Scientist: The target is the PhaP protein from Kurthia: MANELLTKSVDLIWDNWLNSVKAINTVQEDAEKRAVEAFAAQKSAFDQALTSYKNVEEKSNQAIKDWQKQVTSSFEAFTTPAQSAQLSTWIDTLKEATEQAQELSWKPNHAVVDYIRNAQTEWEKAINTTLSEQKSERQKALANIEDLTAKLKENHKSLLDSIPAVPVVK

The starting minibinder is: SKAEAAAAAFEAFLRFLFPGFEDSPRLRELMRRLVETFRRLQENPAGDDANELFAELRRLLREFVAEYRRAVEQQ

Structure prediction before any mutation:
Amino acid sequence: MANELLTKSVDLIWDNWLNSVKAINTVQEDAEKRAVEAFAAQKSAFDQALTSYKNVEEKSNQAIKDWQKQVTSSFEAFTTPAQSAQLSTWIDTLKEATEQAQELSWKPNHAVVDYIRNAQTEWEKAINTTLSEQKSERQKALANIEDLTAKLKENHKSLLDSIPAVPVVK
Amino acid sequence: SKAEAAAAAFEAFLRFLFPGFEDSPRLRELMRRLVETFRRLQENPAGDDANELFAELRRLLREFVAEYRRAVEQQ
Repeated sequence: MANELLTKSVDLIWDNWLNSVKAINTVQEDAEKRAVEAFAAQKSAFDQALTSYKNVEEKSNQAIKDWQKQVTSSFEAFTTPAQSAQLSTWIDTLKEATEQAQELSWKPNHAVVDYIRNAQTEWEKAINTTLSEQKSERQKALANIEDLTAKLKENHKSLLDSIPAVPVVK
Repeated sequence: SKAEAAAAAFEAFLRFLFPGFEDSPRLRELMRRLVETFRRLQENPAGDDANELFAELRRLLREFVAEYRRAVEQQ
């Protein structure tokens, strides 16, 4: 009777310990999942920002074409052959200037975008490798703790079996 | 006037294409000369000096772009 209550108490103590260890493991697994999800969200936010920039760039290119047409139209009254030749040369010069402005001011900086993309790739590799190693080591540790807990529990019960029953006192 | 309106449109176009040029005194001077040369050409496109104004306009624009590129690449 008293030995059975003590034996159940031993089971409760060691089972509660193991349940606590497993609860900690579950929290760590959830945190790892959230870290992966947070990184993926950061990549998605960058992609959306880049897409928004490209949409603004397309609208700016159209505005440039509209302004170029407006400036060129101010010369439409030029009708002599000499005026036509000078106008054609001016239009070519204006087109060259516009193309250089687009290259210098309006194109995305490919080196910066490439740098960020490469950094994201390297960070993704590092995060996944680190989490995989942590998961492997944690799974080994949990298995060792389960095995050790089982041995300690049996040793504890063996010690109790060597003790005479404690009488119930009123 | 029509010439002044055309020069204002040209200036607005260049300001749109080349943001930040105002930080350079050299670029500000080139802009002023560009707009003035454009306005003079618009006032009398058949004038005796039209060919010279066209040539000056092309020269100034190329110089403006070259100086702007230098300033941007220095950043």

Colleague: All structures and binding outcomes here are predicted from modelled complexes, not measured.

Scientist: The first round makes L17F in the binder. Is that affinity-enhancing, affinity-reducing or affinity-neutral?

Colleague: Predicted to be strongly affinity-reducing. Leu17, at the end of the binder's first helix, rests against the target's Ile64, Thr98 and Ala101. With phenylalanine there is no reliable modelled complex, perhaps because the ring needs more room than this spot offers. The starting design remains the running best.

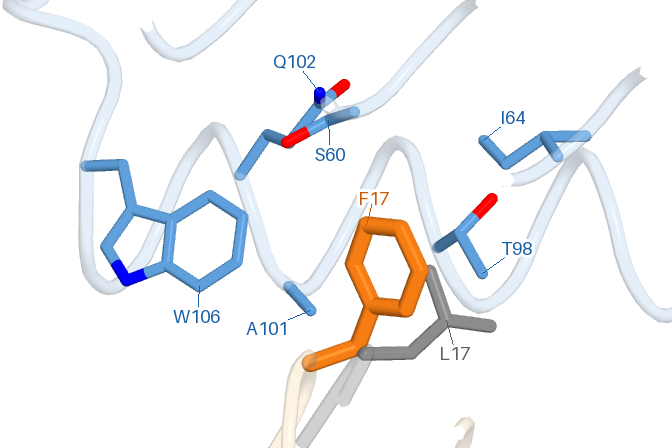
L17F near the target's Ile64, Thr98 and Ala101, with the old side chain gray, the new one orange and target residues blue. Throughout, dashed lines are the polar contacts of just the one model drawn; a bond that most other predictions lack is treated as absent in the text.

Scientist: Tell me whether A6V, L17Q and Y68V together affect binding.

Colleague: They seem to: predicted binding weakens greatly, and they are dropped. The binder's Ala6 only grazes the target's Ser74, while its Tyr68, in the third helix, meets Leu104 and hydrogen-bonds to Ser105. Valine cannot make that side-chain bond, and glutamine brings a polar group to Leu17's largely hydrophobic surroundings. With no dependable pose, the cause stays uncertain.

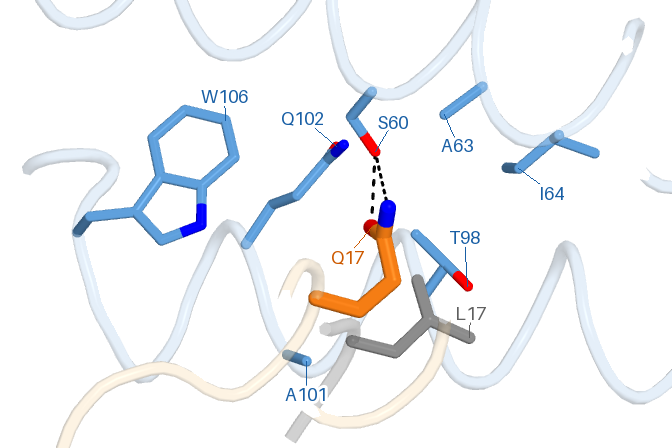
L17Q near the target's Ile64, Thr98 and Ala101.

Scientist: Is binding lower or higher after R69Q?

Colleague: Neither; it is predicted to be essentially the same. Arg69, in the binder's third helix, forms a hydrogen bond with the target's Gln100 and a salt bridge with Glu103, and lies against Leu104. Glutamine keeps only the Leu104 contact, while binder Phe16 picks up target Ser60. Those polar links apparently add little, perhaps because water competes for them. Arg69 stays.

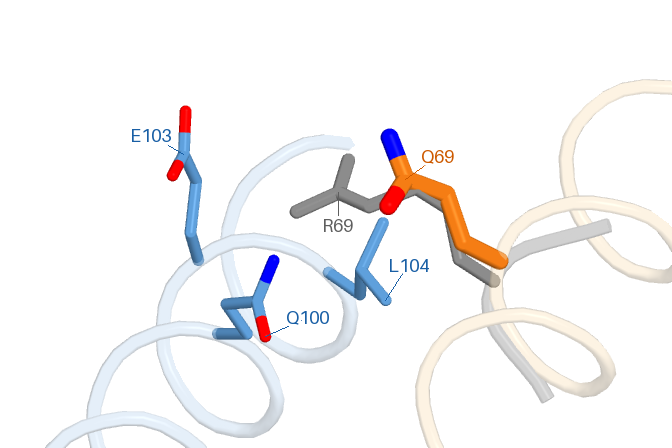
R69Q beside the target's Gln100, Glu103 and Leu104.

Scientist: Claim: the A9L variant binds better than the running best. Agree or disagree?

Colleague: Agree, it is predicted to bind better. Ala9, in the binder's first helix, hardly reaches the target's Trp67 and Gln70. Leucine settles against both and extends to Val71, plausibly burying more hydrophobic surface. Binder Phe16 also trades target Trp106 for Trp67. This becomes the running best.

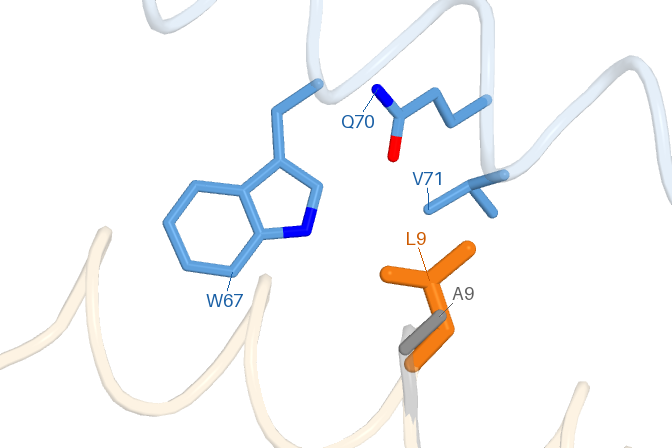
A9L beside the target's Trp67, Gln70 and Val71.

Scientist: Is binding gained or reduced with E4D, F13M and F16R?

Colleague: Neither; predicted binding is about unchanged. All sit in the binder's first helix, where position 4 has no lasting hold on the target either way. Phe13 touches the target's Ile64, Trp67, Gln68, Val71 and Leu94, whereas methionine retains just Trp67. Arg16 gives up Phe16's contacts with Ile64 and Trp67. The contacts don't explain why such losses are tolerated. The running best stands.

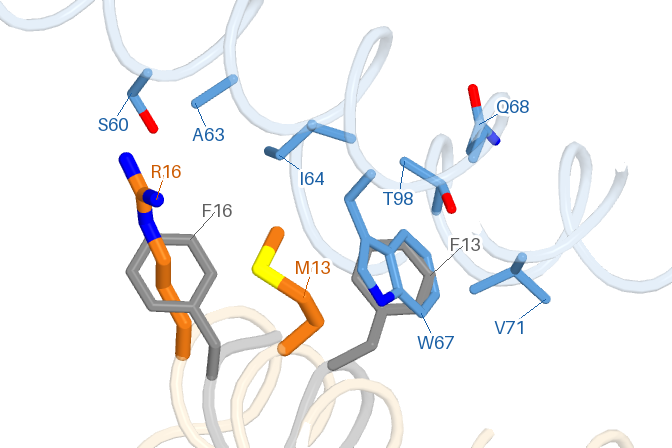
F13M and F16R near the target's Ile64, Trp67, Gln68 and Val71.

Scientist: How would you categorise L9K with F10M?

Colleague: Affinity-neutral in the prediction. The binder's Lys9 merely brushes the target's Trp67 and Gln70 and loses Val71. Next door, Met10 keeps Phe10's contact with target Trp90 and adds Trp67. Binder Phe18 and Pro45 also gain target Ala97 and Ala77, respectively. These gains may offset the loss of leucine, but the replacements aren't separated, and neither is kept.

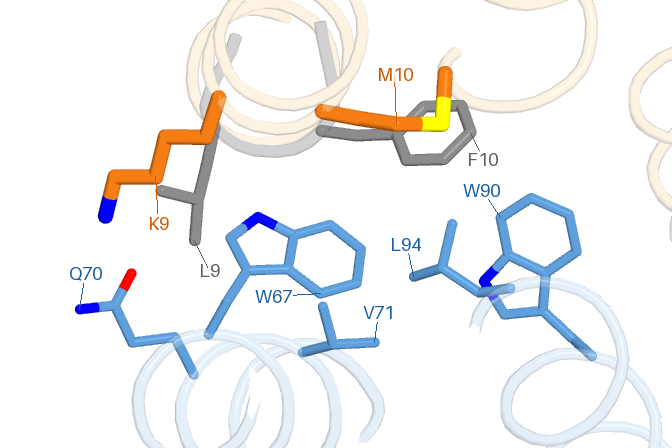
L9K and F10M near the target's Trp67, Gln70, Val71 and Trp90.

Scientist: Does F16A affect how the binder binds?

Colleague: It doesn't appear to, going by the prediction. The binder's Ala16 still touches the target's Trp67, though it no longer reaches Ile64. Together with the arginine variant, this suggests that the ring at position 16 is dispensable. With nothing gained, Phe16 stays.

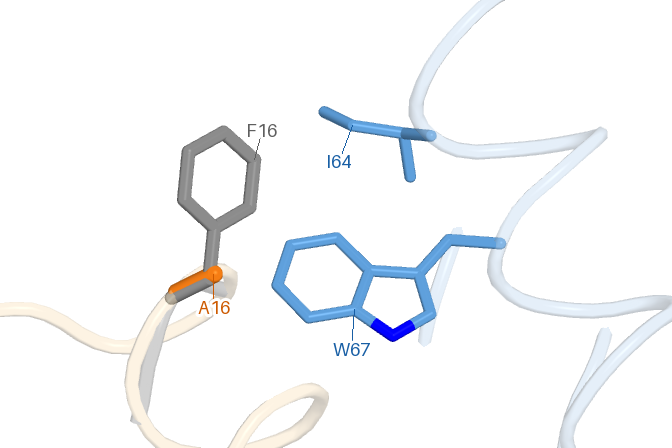
F16A beside the target's Ile64 and Trp67.

Scientist: Is binding lower or higher after F13N and F16D?

Colleague: Lower, as modelled. The binder's Asn13 holds only the target's Trp67, and Asp16 makes no persistent contact. Binder Phe10 gains Trp67, but Leu9 loses Trp67 and Val71, and Leu17 loses Thr98. Short polar side chains probably suit this hydrophobic face poorly, although either replacement could be responsible. Both are discarded.

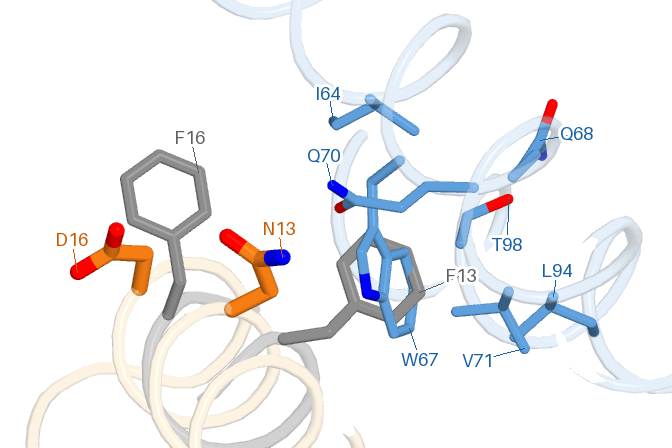
F13N and F16D near the target's Ile64, Trp67, Val71 and Leu94.

Scientist: Claim: F13M with F16R, this time without E4D, beats the running best. Agree?

Colleague: Disagree; predicted binding is about equal. The binder's Met13 again keeps only the target's Trp67, and Arg16 just skims Ser60. So E4D doesn't seem to be hiding a penalty from this pair. The running best is unchanged.

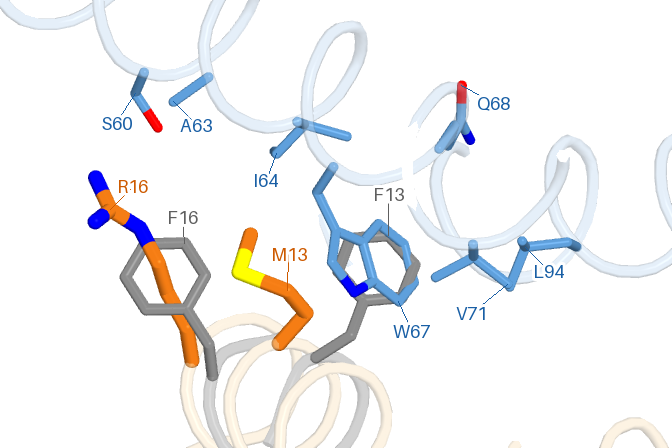
F13M and F16R near the target's Ser60, Ile64 and Trp67.

Scientist: Is binding gained or reduced with F13M, L17Y and L61F?

Colleague: Sharply reduced in the prediction, so none carries forward. No trustworthy pose emerges. Leu61, in the binder's third helix, normally nestles among the target's Trp90, Thr93, Leu94 and Ala97, and a ring could crowd them. Tyr17 resembles the unfavorable Phe17. Since Met13 is tolerated in other rounds, the new rings are the likelier causes, though neither is isolated.

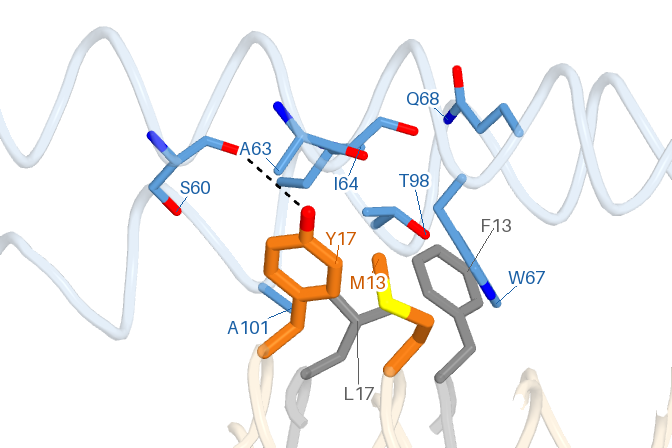
F13M and L17Y near the target's Ile64, Trp67, Thr98 and Ala101.

Scientist: Which category does L41F fall into?

Colleague: Predicted to be affinity-neutral. Leu41, in the binder's second helix, lies against the target's Phe75 and Phe78; phenylalanine keeps only Phe78. Binder Leu57 picks up Phe75 and binder Phe54 gains Gln83, while the binder's Leu17, Phe38 and Gln42 lose links to Ile64, Val71 and Ser74, respectively. The ring seems to reshuffle contacts without net benefit, so Leu41 stays.

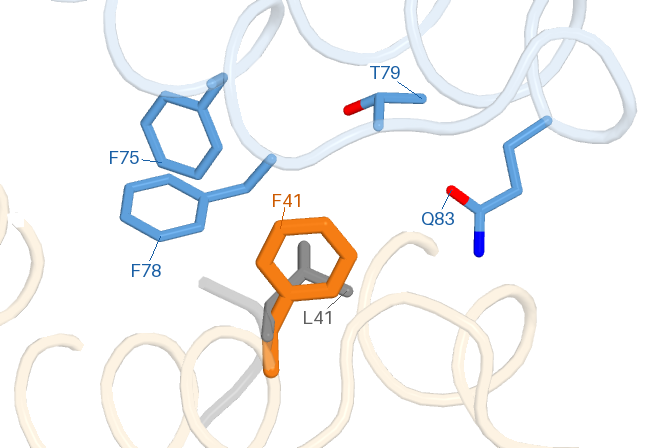
L41F beside the target's Phe75 and Phe78.

Scientist: Tell me whether L57F affects binding.

Colleague: It seems to: predicted binding weakens drastically. Leu57, in the binder's third helix, leans on the target's Trp90. With phenylalanine, the binder cannot be placed with any certainty. The rigid ring may crowd Trp90 or disturb the binder's own helices. Leucine is retained.

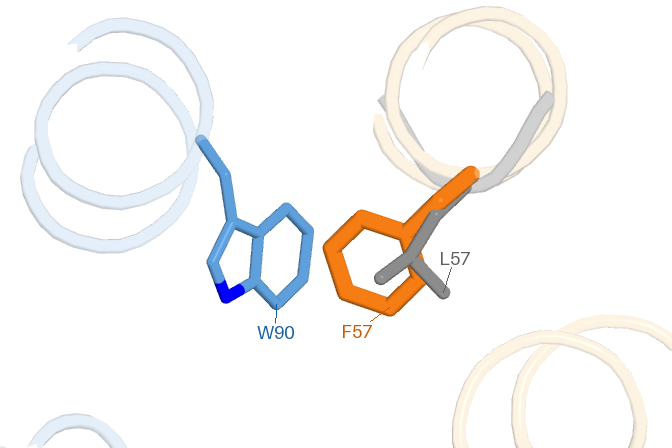
L57F overlaid on the running best's pose, beside the target's Trp90.

Scientist: Is binding lower or higher after F13H?

Colleague: Predicted to be lower. Of Phe13's target partners, histidine keeps only Trp67. Binder Phe10 gains Trp67, but the binder's Leu9, Phe16 and Asn51 lose Val71, Trp67 and Gln86, respectively. Methionine also keeps only Trp67, yet is tolerated alongside F16R, so polarity may be the problem, which would fit the asparagine result too. Phe13 stays.

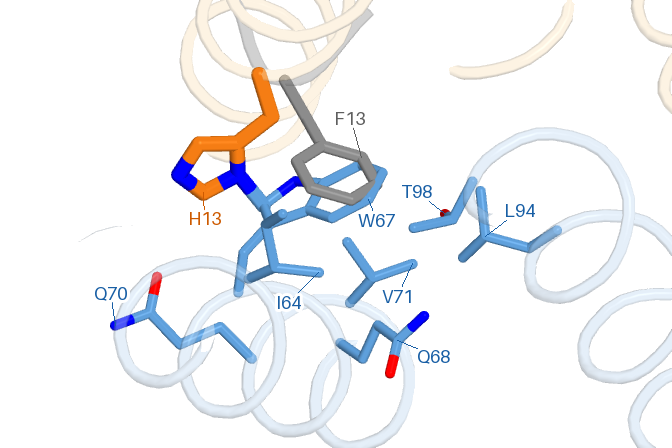
F13H near the target's Ile64, Trp67, Val71 and Leu94.

Scientist: Claim: the variant with F38Y, Q42L and F54Y binds better than the running best. Agree or disagree?

Colleague: Agree, its predicted binding is better. In the binder's second helix, Tyr38 keeps the target's Phe75 and Trp90 but loses Val71. Leu42 exchanges glutamine's hydrogen bonds with target Ser74 for hydrophobic contact with Phe75 and Phe78. In the third helix, Tyr54 gives up Phe78, gains Gln83 and hydrogen-bonds to Thr79.

Elsewhere, binder Lys2 reaches Phe78 and binder Glu73 forms a salt bridge with target Lys107, while the binder's Leu9, Leu17 and Leu41 lose Trp67, Ile64 and Phe78, respectively. Covering the target's aromatic patch or adding the hydroxyl bond could help, but no replacement earns individual credit. All three enter the running best.

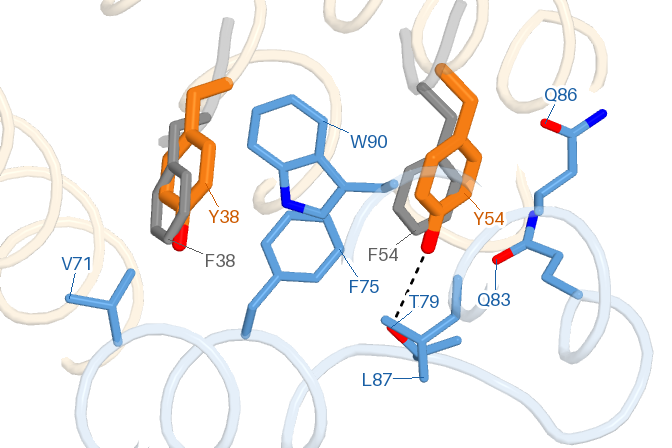
F54Y and F38Y near the target's Phe75, Thr79, Gln83 and Trp90.

Scientist: Is binding gained or reduced with A12G and L17A?

Colleague: Gained, according to the prediction. The binder's Gly12, like the alanine before it, scarcely meets the target's Trp67. Ala17 leaves Thr98 and Ala101, touches Ile64 and makes a backbone hydrogen bond to Ser105. Binder Leu9 regains Trp67 and adds a backbone hydrogen bond to it, and binder Phe16 reaches Ala63. Against that, binder Tyr54 loses Gln83 and Leu87, and the Glu73 salt bridge goes. Smaller side chains may let the first helix sit closer, though their effects aren't separated. Both are kept.

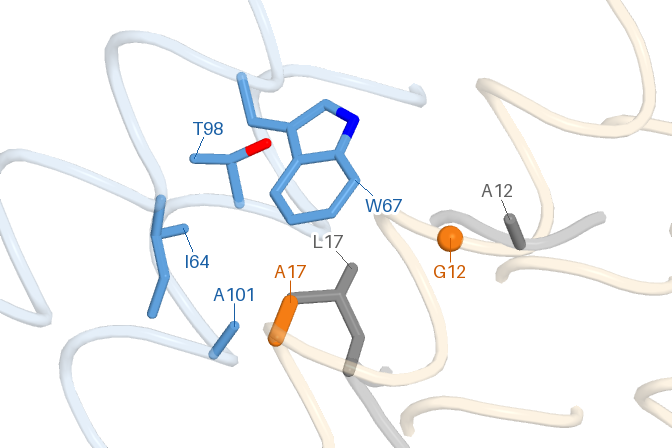
L17A and A12G near the target's Ile64, Trp67, Thr98 and Ala101.

Scientist: Which design is best overall?

Colleague: That one, carrying A9L, A12G, L17A, F38Y, Q42L and F54Y. It is predicted to bind far better than the start, with a confidently modelled interface. Its sequence is: SKAEAAAALFEGFLRFAFPGFEDSPRLRELMRRLVETYRRLLENPAGDDANELYAELRRLLREFVAEYRRAVEQQ

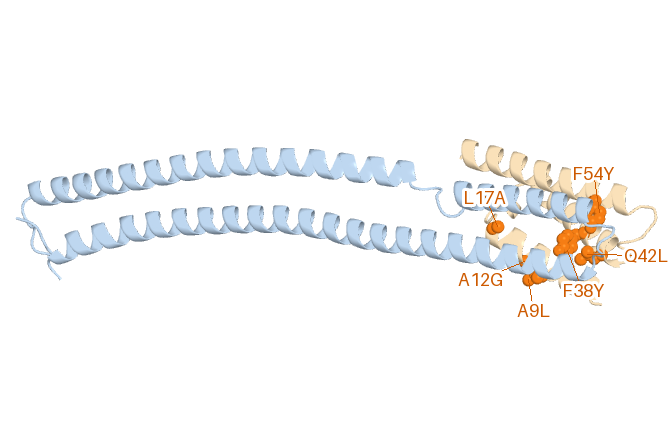
The final complex, with the target pale blue, the binder pale orange and side chains that differ from the start as orange spheres.

Scientist: What does this target want from a binder?

Colleague: The predictions favor hydrophobic cover for the target's Trp67, Phe75, Phe78 and Trp90. In the binder's first helix, that means leucine at 9 against Trp67 and Val71, and a nonpolar residue at 13, where phenylalanine reaches furthest. They favor alanine at 17, at least alongside Gly12. Binder Tyr38, Leu42 and Tyr54 are favored as a set around the target's Phe75. Binder Leu57 and Leu61 lie against Trp90, with Arg58 and Arg62 hydrogen-bonding to the target's Gln86 and Thr93, although those arginines are never varied.

The binder's ring at 16 and salt bridge at 69 look optional. The predictions argue against polar residues at 13 and aromatic rings at 17 or 57. Glutamine at 17 and phenylalanine at 61 are also suspect, but appear only in combinations. Extra bulk seems to help where there is room to fill, as at 9, and is best avoided where the fit already looks close.